Reading a nanobody interface with TfaS, edit by edit

The target is the putative protein TfaS from Gammaproteobacteria, possibly one domain of it: MILDRHITSRGYVCMRPATIAPLTPYDKWDGEKWVTDTEAQHSVAVDAAEAQRQSLIDTAMASISLIQLKLQAGRKLMQAETSRLNTVLDYIDAVTATDTSTAPDVIWPELPEE

The starting binder is a nanobody of 121 residues: QGQLVESGGGLVQPGGSLRLSCADAGDTSRVLFMAWYRQAPGKERELVARILFTGSTDYADFVKGRFTISRDNAKSTLYLQMNSLKPEDTAMYYCARVSLSRETGELEDYWGQGTRVTVSA

Predicted starting complex, target first:
Amino acid sequence: MILDRHITSRGYVCMRPATIAPLTPYDKWDGEKWVTDTEAQHSVAVDAAEAQRQSLIDTAMASISLIQLKLQAGRKLMQAETSRLNTVLDYIDAVTATDTSTAPDVIWPELPEE
Amino acid sequence: QGQLVESGGGLVQPGGSLRLSCADAGDTSRVLFMAWYRQAPGKERELVARILFTGSTDYADFVKGRFTISRDNAKSTLYLQMNSLKPEDTAMYYCARVSLSRETGELEDYWGQGTRVTVSA
């Protein structure tokens, strides 16, 4: 039997049999067997959901970058442009308000196509 | 819907500082940008500074880093910090807000009545 050597805060005292592998990346060794750390599993899911929130917001902001440039230049917006701006800003508000504590079962708002 | 009230103007010596405030009467209009304009006697109104809803700012060339526009969203208040003031900064300063109406879908412009800034030796 080949034992994995681990460096812990106390050195390499913690050894696990090499013939037994964890079933999931969230498993931890309790001294006898692998068990799933559901708290760690949920924390990772929440972190992923929050990264997704930021990605959705960034994409939505990029979709109105031309409208922002027109505003900065003092140009008049067309009705279609003000309507789209309202839609995108409503979407960003909804994404910002979405509860990520239910990860991985988060339901994200959808941004309507043009 | 919303009302803009400027304050903070006054008489100051060259090199001095003033902080202008523009209180927005707290409506829920979607604000696209706010701006400071100024008008000296006998001259046309000109943009001083603008801040967009994204936080992006834009300044007239004559500002040359002396002024800073900012907005406190919690207080619905726009500021203009004016440093290193010069006699040519003497003008009436106006706050402006452009909002996107959710009710009508149209842009709405709002102006304050102005606050006077006088820079004199």
């Amino acid at each position: 039997m080949i034992l994995d050597r681990h460096i812990t805060s106390r050195g390499y005292v913690c050894m696990r049999p090499a013939t037994i592998a964890p079933l999931t990346p969230y498993d931890k060794w309790d001294g006898e067997k692998w068990v799933t750390d559901t708290e760690a599993q949920h924390s990772v899911a929440v972190d992923a959901a929050e990264a997704q929130r930021q990605s959705l917001i960034d994409t939505a902001m990029a979709s109105i970058s031309l409208i922002q440039l027109k505003l900065q230049a003092g140009r008049k917006l067309m009705q279609a442009e003000t309507s789209r701006l309202n839609t995108v800003l409503d979407y960003i508000d909804a994404v910002t308000a979405t509860d990520t504590s239910t990860a991985p079962d988060v339901i994200w708002p959808e941004l309507p196509e043009e | 819907q919303g009302q803009l009230v400027e304050s903070g103007g006054g008489l100051v010596q060259p090199g001095g500082s003033l902080r202008l405030s523009c209180a927005d009467a707290g409506d829920t209009s979607r604000v696209l940008f706010m701006a400071w304009y100024r008008q000296a006697p006998g001259k046309e109104r000109e943009l001083v500074a603008r801040i967009l809803f994204t936080g992006s700012t834009d300044y007239a060339d004559f500002v040359k880093g002396r002024f800073t526009i900012s907005r406190d969203n919690a207080k619905s208040t726009l500021y203009l910090q004016m440093n290193s003031l010069k006699p040519e900064d003497t003008a009436m300063y106006y706050c402006a807000r452009v909002s996107l109406s959710r009710e009508t879908g149209e842009l709405e412009d709002y102006w304050g009545q102005g606050t006077r800034v006088t820079v004199s030796a």

Positions are counted sequentially along each chain, without an antibody numbering scheme. The site is mostly helical, and combines the target's hydrophobic M61, I64, L71, L77, L85 and L89 with its polar Q68, Q72, T82 and N86 and its acidic D90 and D93. The nanobody meets it with all three binding loops, CDR1, CDR2 and CDR3.

Every structure and every change in binding here is computed, and none has been checked by experiment. Each variant is built from and compared with the reference, the best design so far, which at first is the starting binder. All edits are to the binder.

Variant 1. What happens with L to Q at position 100 and G to Y at position 105, both in CDR3? Result: predicted affinity falls. In the reference, L100 lies against the target's T82, L85 and N86, and the binder's G105 backbone hydrogen-bonds to that threonine. The variant cannot be placed reliably. Lost hydrophobic packing or the bulk of tyrosine could be responsible.

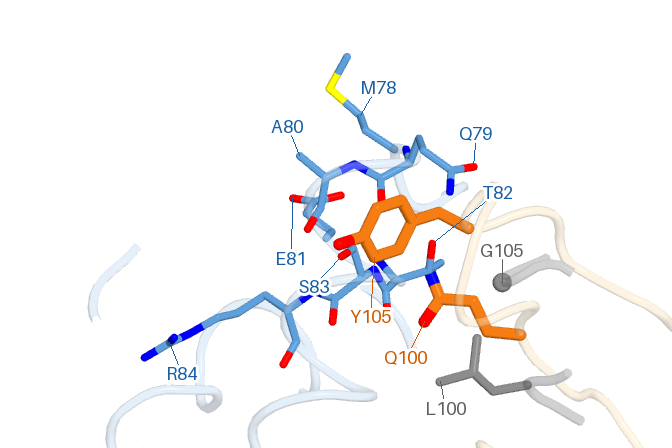
L to Q at 100 and G to Y at 105, laid onto the reference pose, with old side chains gray, new ones orange and target residues M78 to R84 blue. Throughout, dashed lines are the polar contacts of just the one model drawn; a bond that most other predictions lack is treated as absent in the text.

Variant 2. How does R to V at position 30 in CDR1 fare with L to D at position 52 in CDR2? Result: the pair lowers predicted affinity, and its pose is uncertain. The binder's R30 forms salt bridges with the target's D90 and D93, hydrogen-bonds to N86 and rests on L89. Valine cannot supply those polar bonds, while aspartate puts a charge where leucine meets the target's Q68 and Q72. Either may be costly.

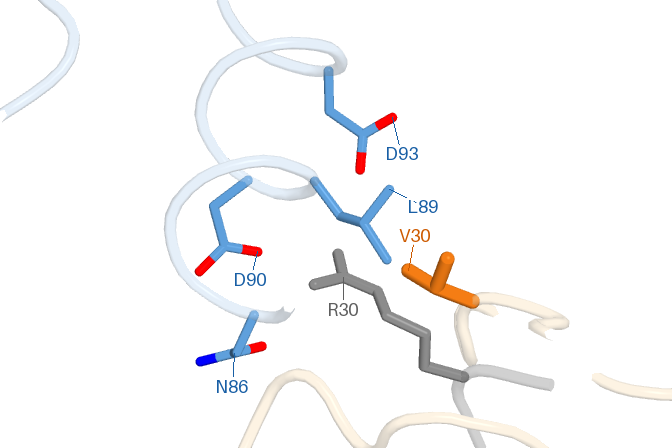
R to V at 30, with the target's N86, L89, D90 and D93.

Variant 3. What does D to N at position 58 in CDR2 do? Result: predicted affinity stays about level, and the reference stands. Both side chains only graze the target's Q72, which may be why removing the charge matters little here.

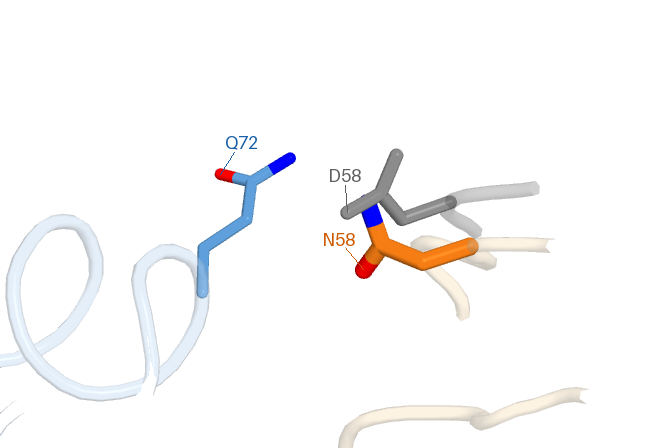
D to N at 58, beside the target's Q72.

Variant 4. What about S to T at position 56 in CDR2? Result: there is little change in predicted affinity, and the edit is not kept. Serine makes only glancing contact with the target's Q68 and Q72. The variant has no dependable pose, so what the added methyl group touches is unknown.

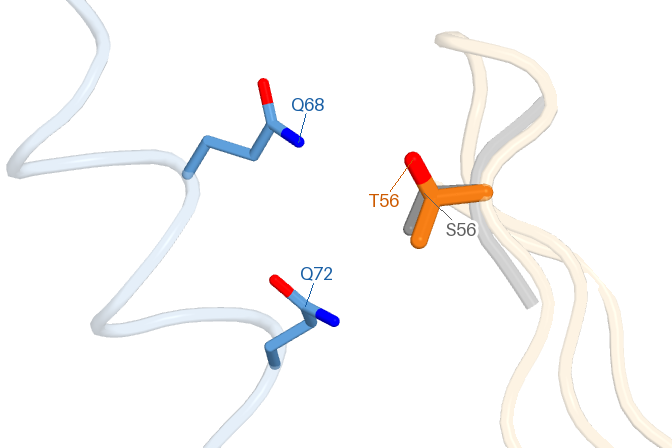
S to T at 56, near the target's Q68 and Q72.

Variant 5. What follows from F to T at position 33 in CDR1? Result: predicted affinity rises sharply, and this variant becomes the reference. Phenylalanine, despite its size, scarcely contacts the target's L71. Threonine settles against that leucine, and the binder's L52 now reaches it too. A plausible reading is that the smaller side chain lets both loops close around it.

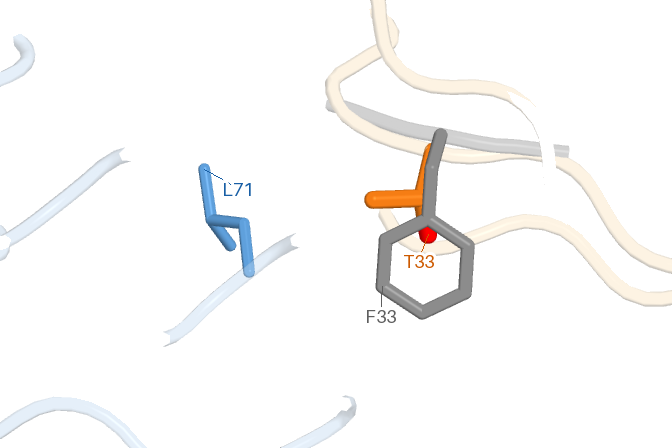
F to T at 33, with the target's L71.

Variant 6. How does the binder respond to R to K at position 30 and F to W at position 53 in CDR2? Result: a steep fall in predicted affinity, with no reliable pose. Lysine keeps the charge but lacks the broad guanidinium group that arginine offers the target's N86, D90 and D93. Tryptophan may crowd the spot where phenylalanine meets the target's M61 and L89. The two effects cannot be separated.

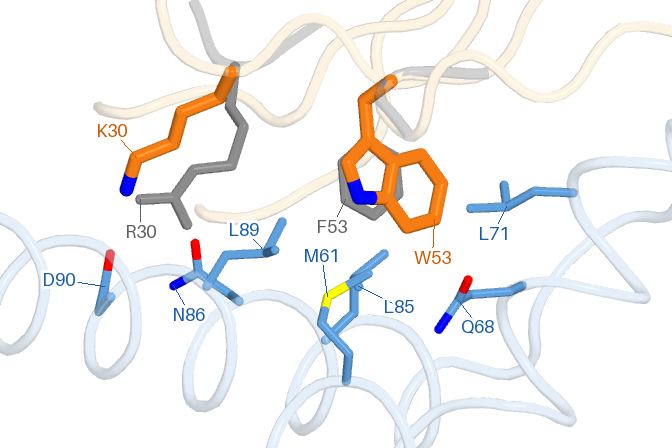
F to W at 53 and R to K at 30, laid onto the reference pose, with target residues including M61, N86, L89 and D90.

Variant 7. What comes of R to T at position 30 with L to F at position 52? Result: predicted affinity falls far below the reference, and the new contacts are unresolved. Threonine is neutral and cannot replace the salt bridges to the target's D90 and D93. A rigid ring may also fit poorly where leucine lies against the target's L71 and Q72.

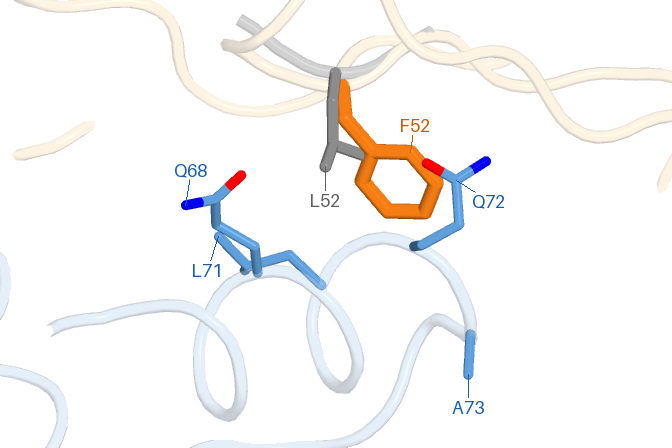
L to F at 52, laid onto the reference pose, with the target's Q68, L71, Q72 and A73.

Variant 8. What does R to Y at position 30 do alone? Result: predicted affinity falls steeply, and no trustworthy pose emerges. Tyrosine is large and can hydrogen-bond, but brings no positive charge to the target's D90 and D93. This single edit ties the loss to position 30, probably through the polar network that arginine makes.

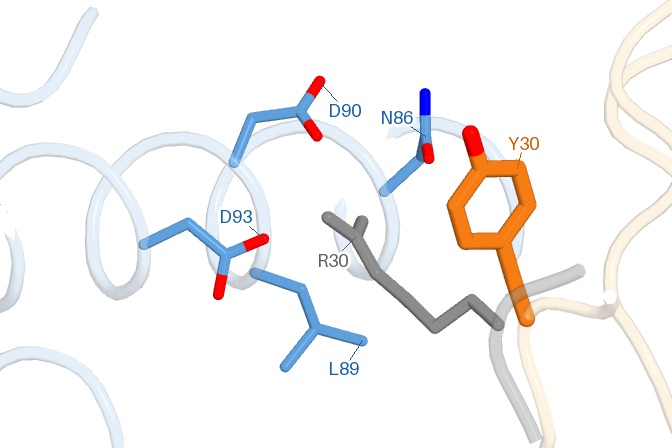
R to Y at 30, laid onto the reference pose, with the target's N86, L89, D90 and D93.

Variant 9. How do L to Y at position 32 in CDR1 and G to H at position 105 fare? Result: together they bring a large fall in predicted affinity. The binder's L32 contacts the target's L71 and L85, a nonpolar setting that may not suit a larger ring with a hydroxyl. Glycine only brushes the target's T82 in this reference. With the variant's placement uncertain, histidine's share is unknown.

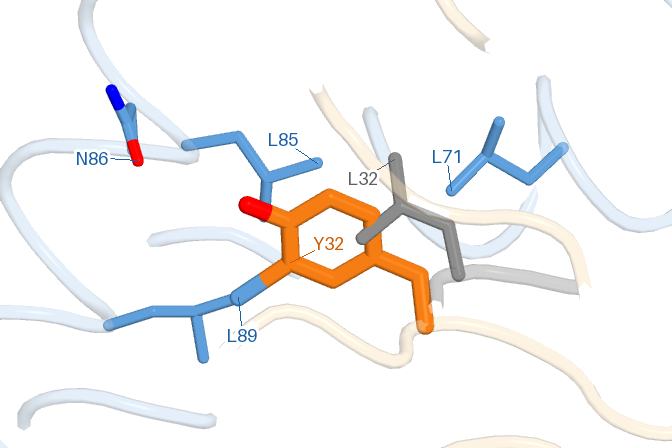
L to Y at 32, with the target's L71, L85, N86 and L89.

Variant 10. What is the effect of L to T at position 52 with D to H at position 58? Result: predicted affinity falls sharply. In the reference, leucine sits against the target's L71 and Q72, while aspartate just skims that glutamine. The variant yields no reliable pose, and the old contacts do not reveal whether one edit or the combination is responsible.

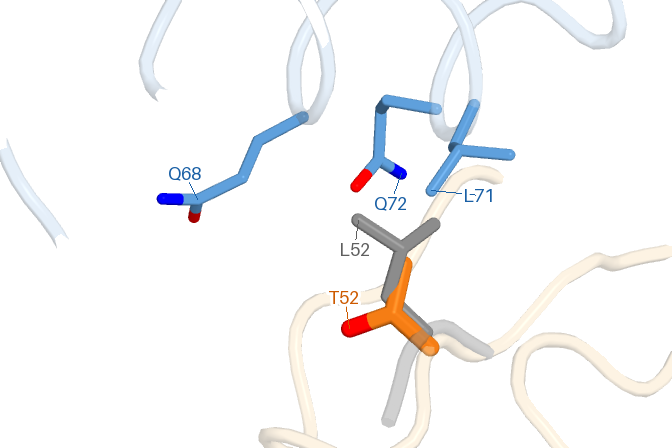
L to T at 52, laid onto the reference pose, with the target's Q68, L71 and Q72.

Variant 11. What happens with M to K at position 34 in CDR1 and D to N at position 58? Result: predicted affinity rises, and both edits enter the reference. Asparagine now rests against the target's Q72, which aspartate hardly reaches. Binder position 34 has no persistent target contact before or after, so contacts do not explain any part it plays. The same asparagine makes little difference in variant 3, suggesting that the binder's K34, or its T33 background, matters.

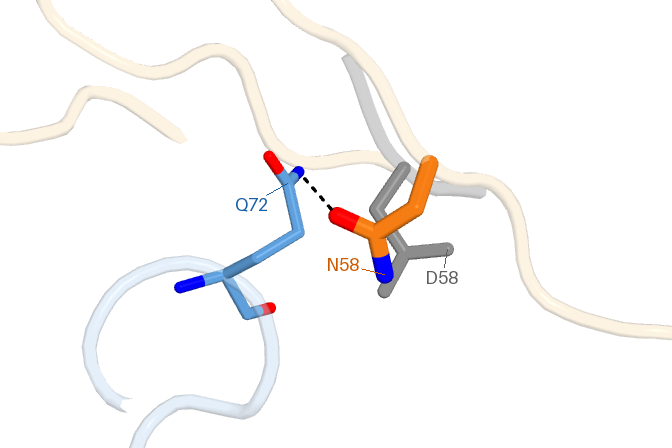
D to N at 58, with the target's Q72.

Variant 12. How does L to Q at position 52 fare? Result: there is a large fall in predicted affinity. Leucine contacts the target's Q68, L71 and Q72. Glutamine keeps the last two and hydrogen-bonds to the backbone of the first, while the binder's L100 gains contact with the target's T82. These contacts do not explain the loss, though partly burying an amide may cost more than its bond repays.

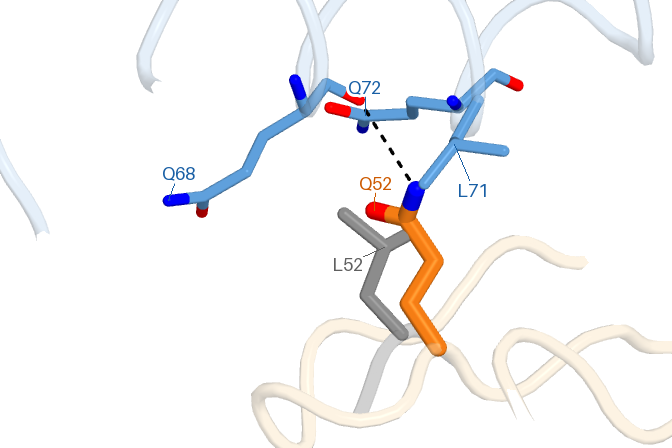
L to Q at 52, with the target's Q68, L71 and Q72.

Variant 13. What follows from R to S at position 30? Result: predicted affinity falls a long way, leaving the pose in doubt. Serine is uncharged and probably too short to span the target's N86, L89, D90 and D93 as arginine does. As with tyrosine, a hydroxyl appears to be no substitute.

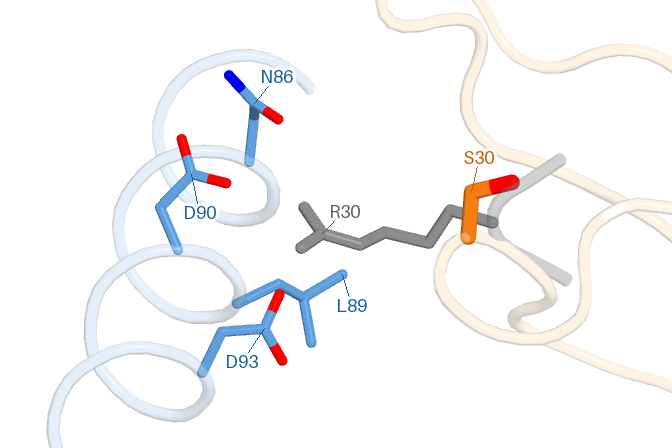
R to S at 30, with the target's N86, L89, D90 and D93.

Variant 14. What do T to K at position 57 and N to Y at position 58, both in CDR2, do together? Result: predicted affinity is essentially unchanged, and neither is carried forward. Lysine gives up threonine's faint contact with the target's Q72, while tyrosine lies against that glutamine as asparagine does. Little packing changes, which fits the level outcome.

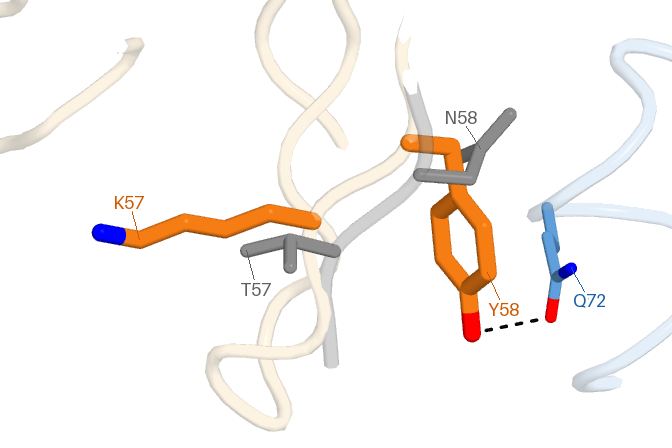
N to Y at 58 and T to K at 57, with the target's Q72.

Variant 15. What comes of L to T at position 52 with G to D at position 105? Result: predicted affinity rises, making this the reference. Where glycine only grazes the target's T82, aspartate bonds to it through its own backbone, hydrogen-bonds to the target's S83 and N86, and leans on S83. Threonine keeps the target's L71 and Q72 but loses Q68. Elsewhere, the binder's R50 gains a bond to the target's A73 backbone and contact with G74, and the binder's F53 reaches the target's L71. Aspartate's new bonds are an appealing explanation, since the same threonine accompanies a loss in variant 10, but neither edit is tested alone.

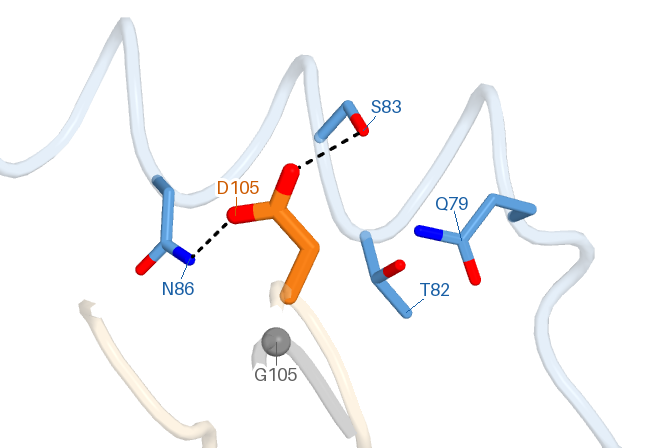
G to D at 105, with the target's Q79, T82, S83 and N86.

Variant 16. What about T to I at position 54 in CDR2? Result: predicted affinity holds roughly steady, so the reference stays. Threonine lightly touches the target's M61 and Q68. Isoleucine sits more firmly on that glutamine, but the binder's F53 loses the target's M61, so gain and loss may cancel.

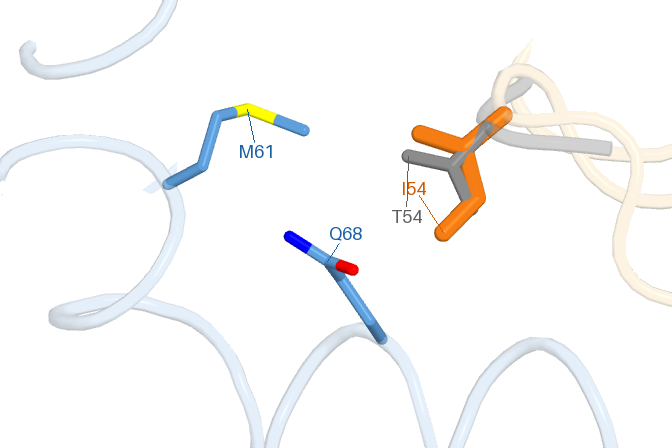
T to I at 54, with the target's M61 and Q68.

Variant 17. How does N to F at position 58 fare with R to Y at position 102 in CDR3? Result: predicted affinity falls steeply, and the binder cannot be placed with confidence. Phenylalanine cannot copy asparagine's hydrogen bond to the target's Q72 backbone, although a ring is tolerated there in variant 14. The binder's R102 only brushes the target's N86 in the reference, so the contacts leave the size of the loss unexplained.

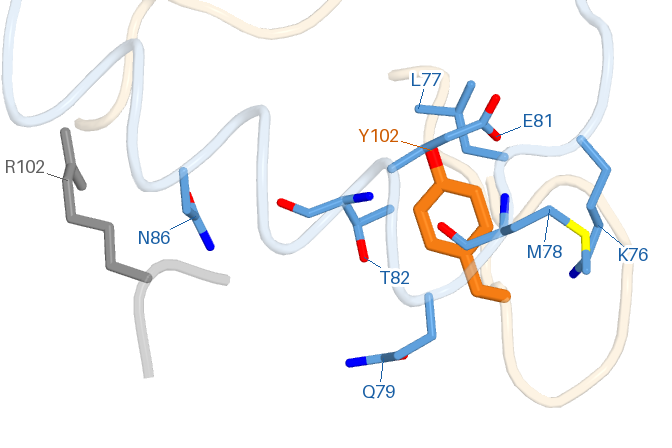
R to Y at 102, laid onto the reference pose, with target residues including L77, Q79, T82 and N86.

Variant 18. What is the effect of R to K at position 30 with N to R at position 58? Result: a sharp fall in predicted affinity, with no settled pose. As in variant 6, lysine may not reproduce arginine's bonding to the target's N86, D90 and D93. The long new arginine may also disturb the fit at the target's Q72, so lysine's own cost remains unknown.

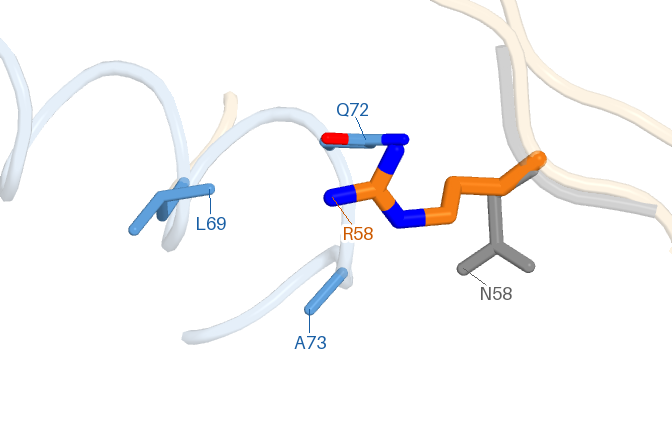
N to R at 58, laid onto the reference pose, with the target's L69, Q72 and A73.

Variant 19. What happens with S to W at position 101 and L to N at position 107, both in CDR3? Result: predicted affinity falls heavily, and the new arrangement is uncertain. In the reference, serine's backbone hydrogen-bonds to the target's N86, and leucine covers the target's L77 and T82. Tryptophan could displace the loop, while polar asparagine could weaken its hydrophobic contact.

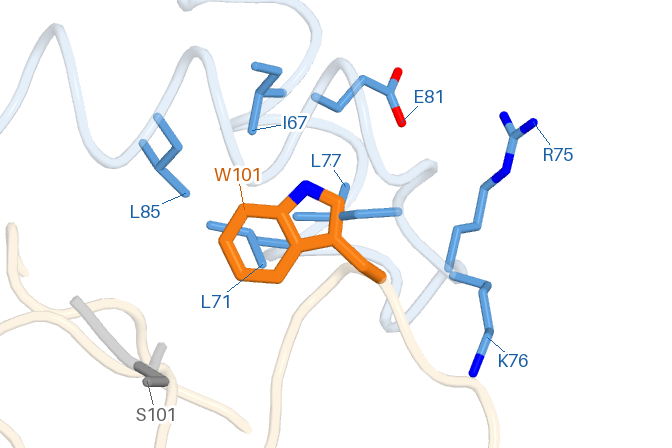
S to W at 101, laid onto the reference pose, with target residues including L71, L77, E81 and L85.

The best design overall is variant 15, with a confidently modelled interface and a predicted affinity far above that of the start. It carries F to T at position 33, M to K at position 34, L to T at position 52, D to N at position 58 and G to D at position 105.

Its sequence is: QGQLVESGGGLVQPGGSLRLSCADAGDTSRVLTKAWYRQAPGKERELVARITFTGSTNYADFVKGRFTISRDNAKSTLYLQMNSLKPEDTAMYYCARVSLSRETDELEDYWGQGTRVTVSA

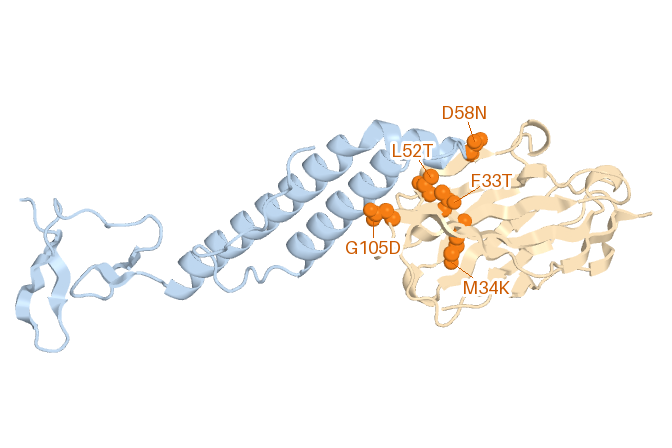
The whole final complex, with the target pale blue, the binder pale orange and the side chains that differ from the start as orange spheres.

For this target, the predictions favor arginine at binder position 30, facing the target's N86, D90 and D93. They also favor close packing around the target's L71, supplied by the binder's L32, T33, T52 and F53. Compact threonine in place of phenylalanine at position 33 is the one gain traced to a single edit. In CDR3, the favored design keeps L100 against the target's T82, L85 and N86, and L107 against the target's L77 and T82.

Around that packing, the predictions favor short hydrogen-bonding side chains: the binder's N58 at the target's Q72, and the binder's D105 at the target's S83 and N86, though each gain comes with a partner edit. The binder's R50 adds bonds to the target's backbone, while binder positions 54, 56 and 57 appear more forgiving.

The clearest things to avoid, by these predictions, are replacing the binder's R30 and putting glutamine at position 52. Paired edits give weaker warnings against larger rings at binder positions 32 and 53, aspartate or phenylalanine at 52, rings at 101, 102 and 105, and amides in place of the CDR3 leucines.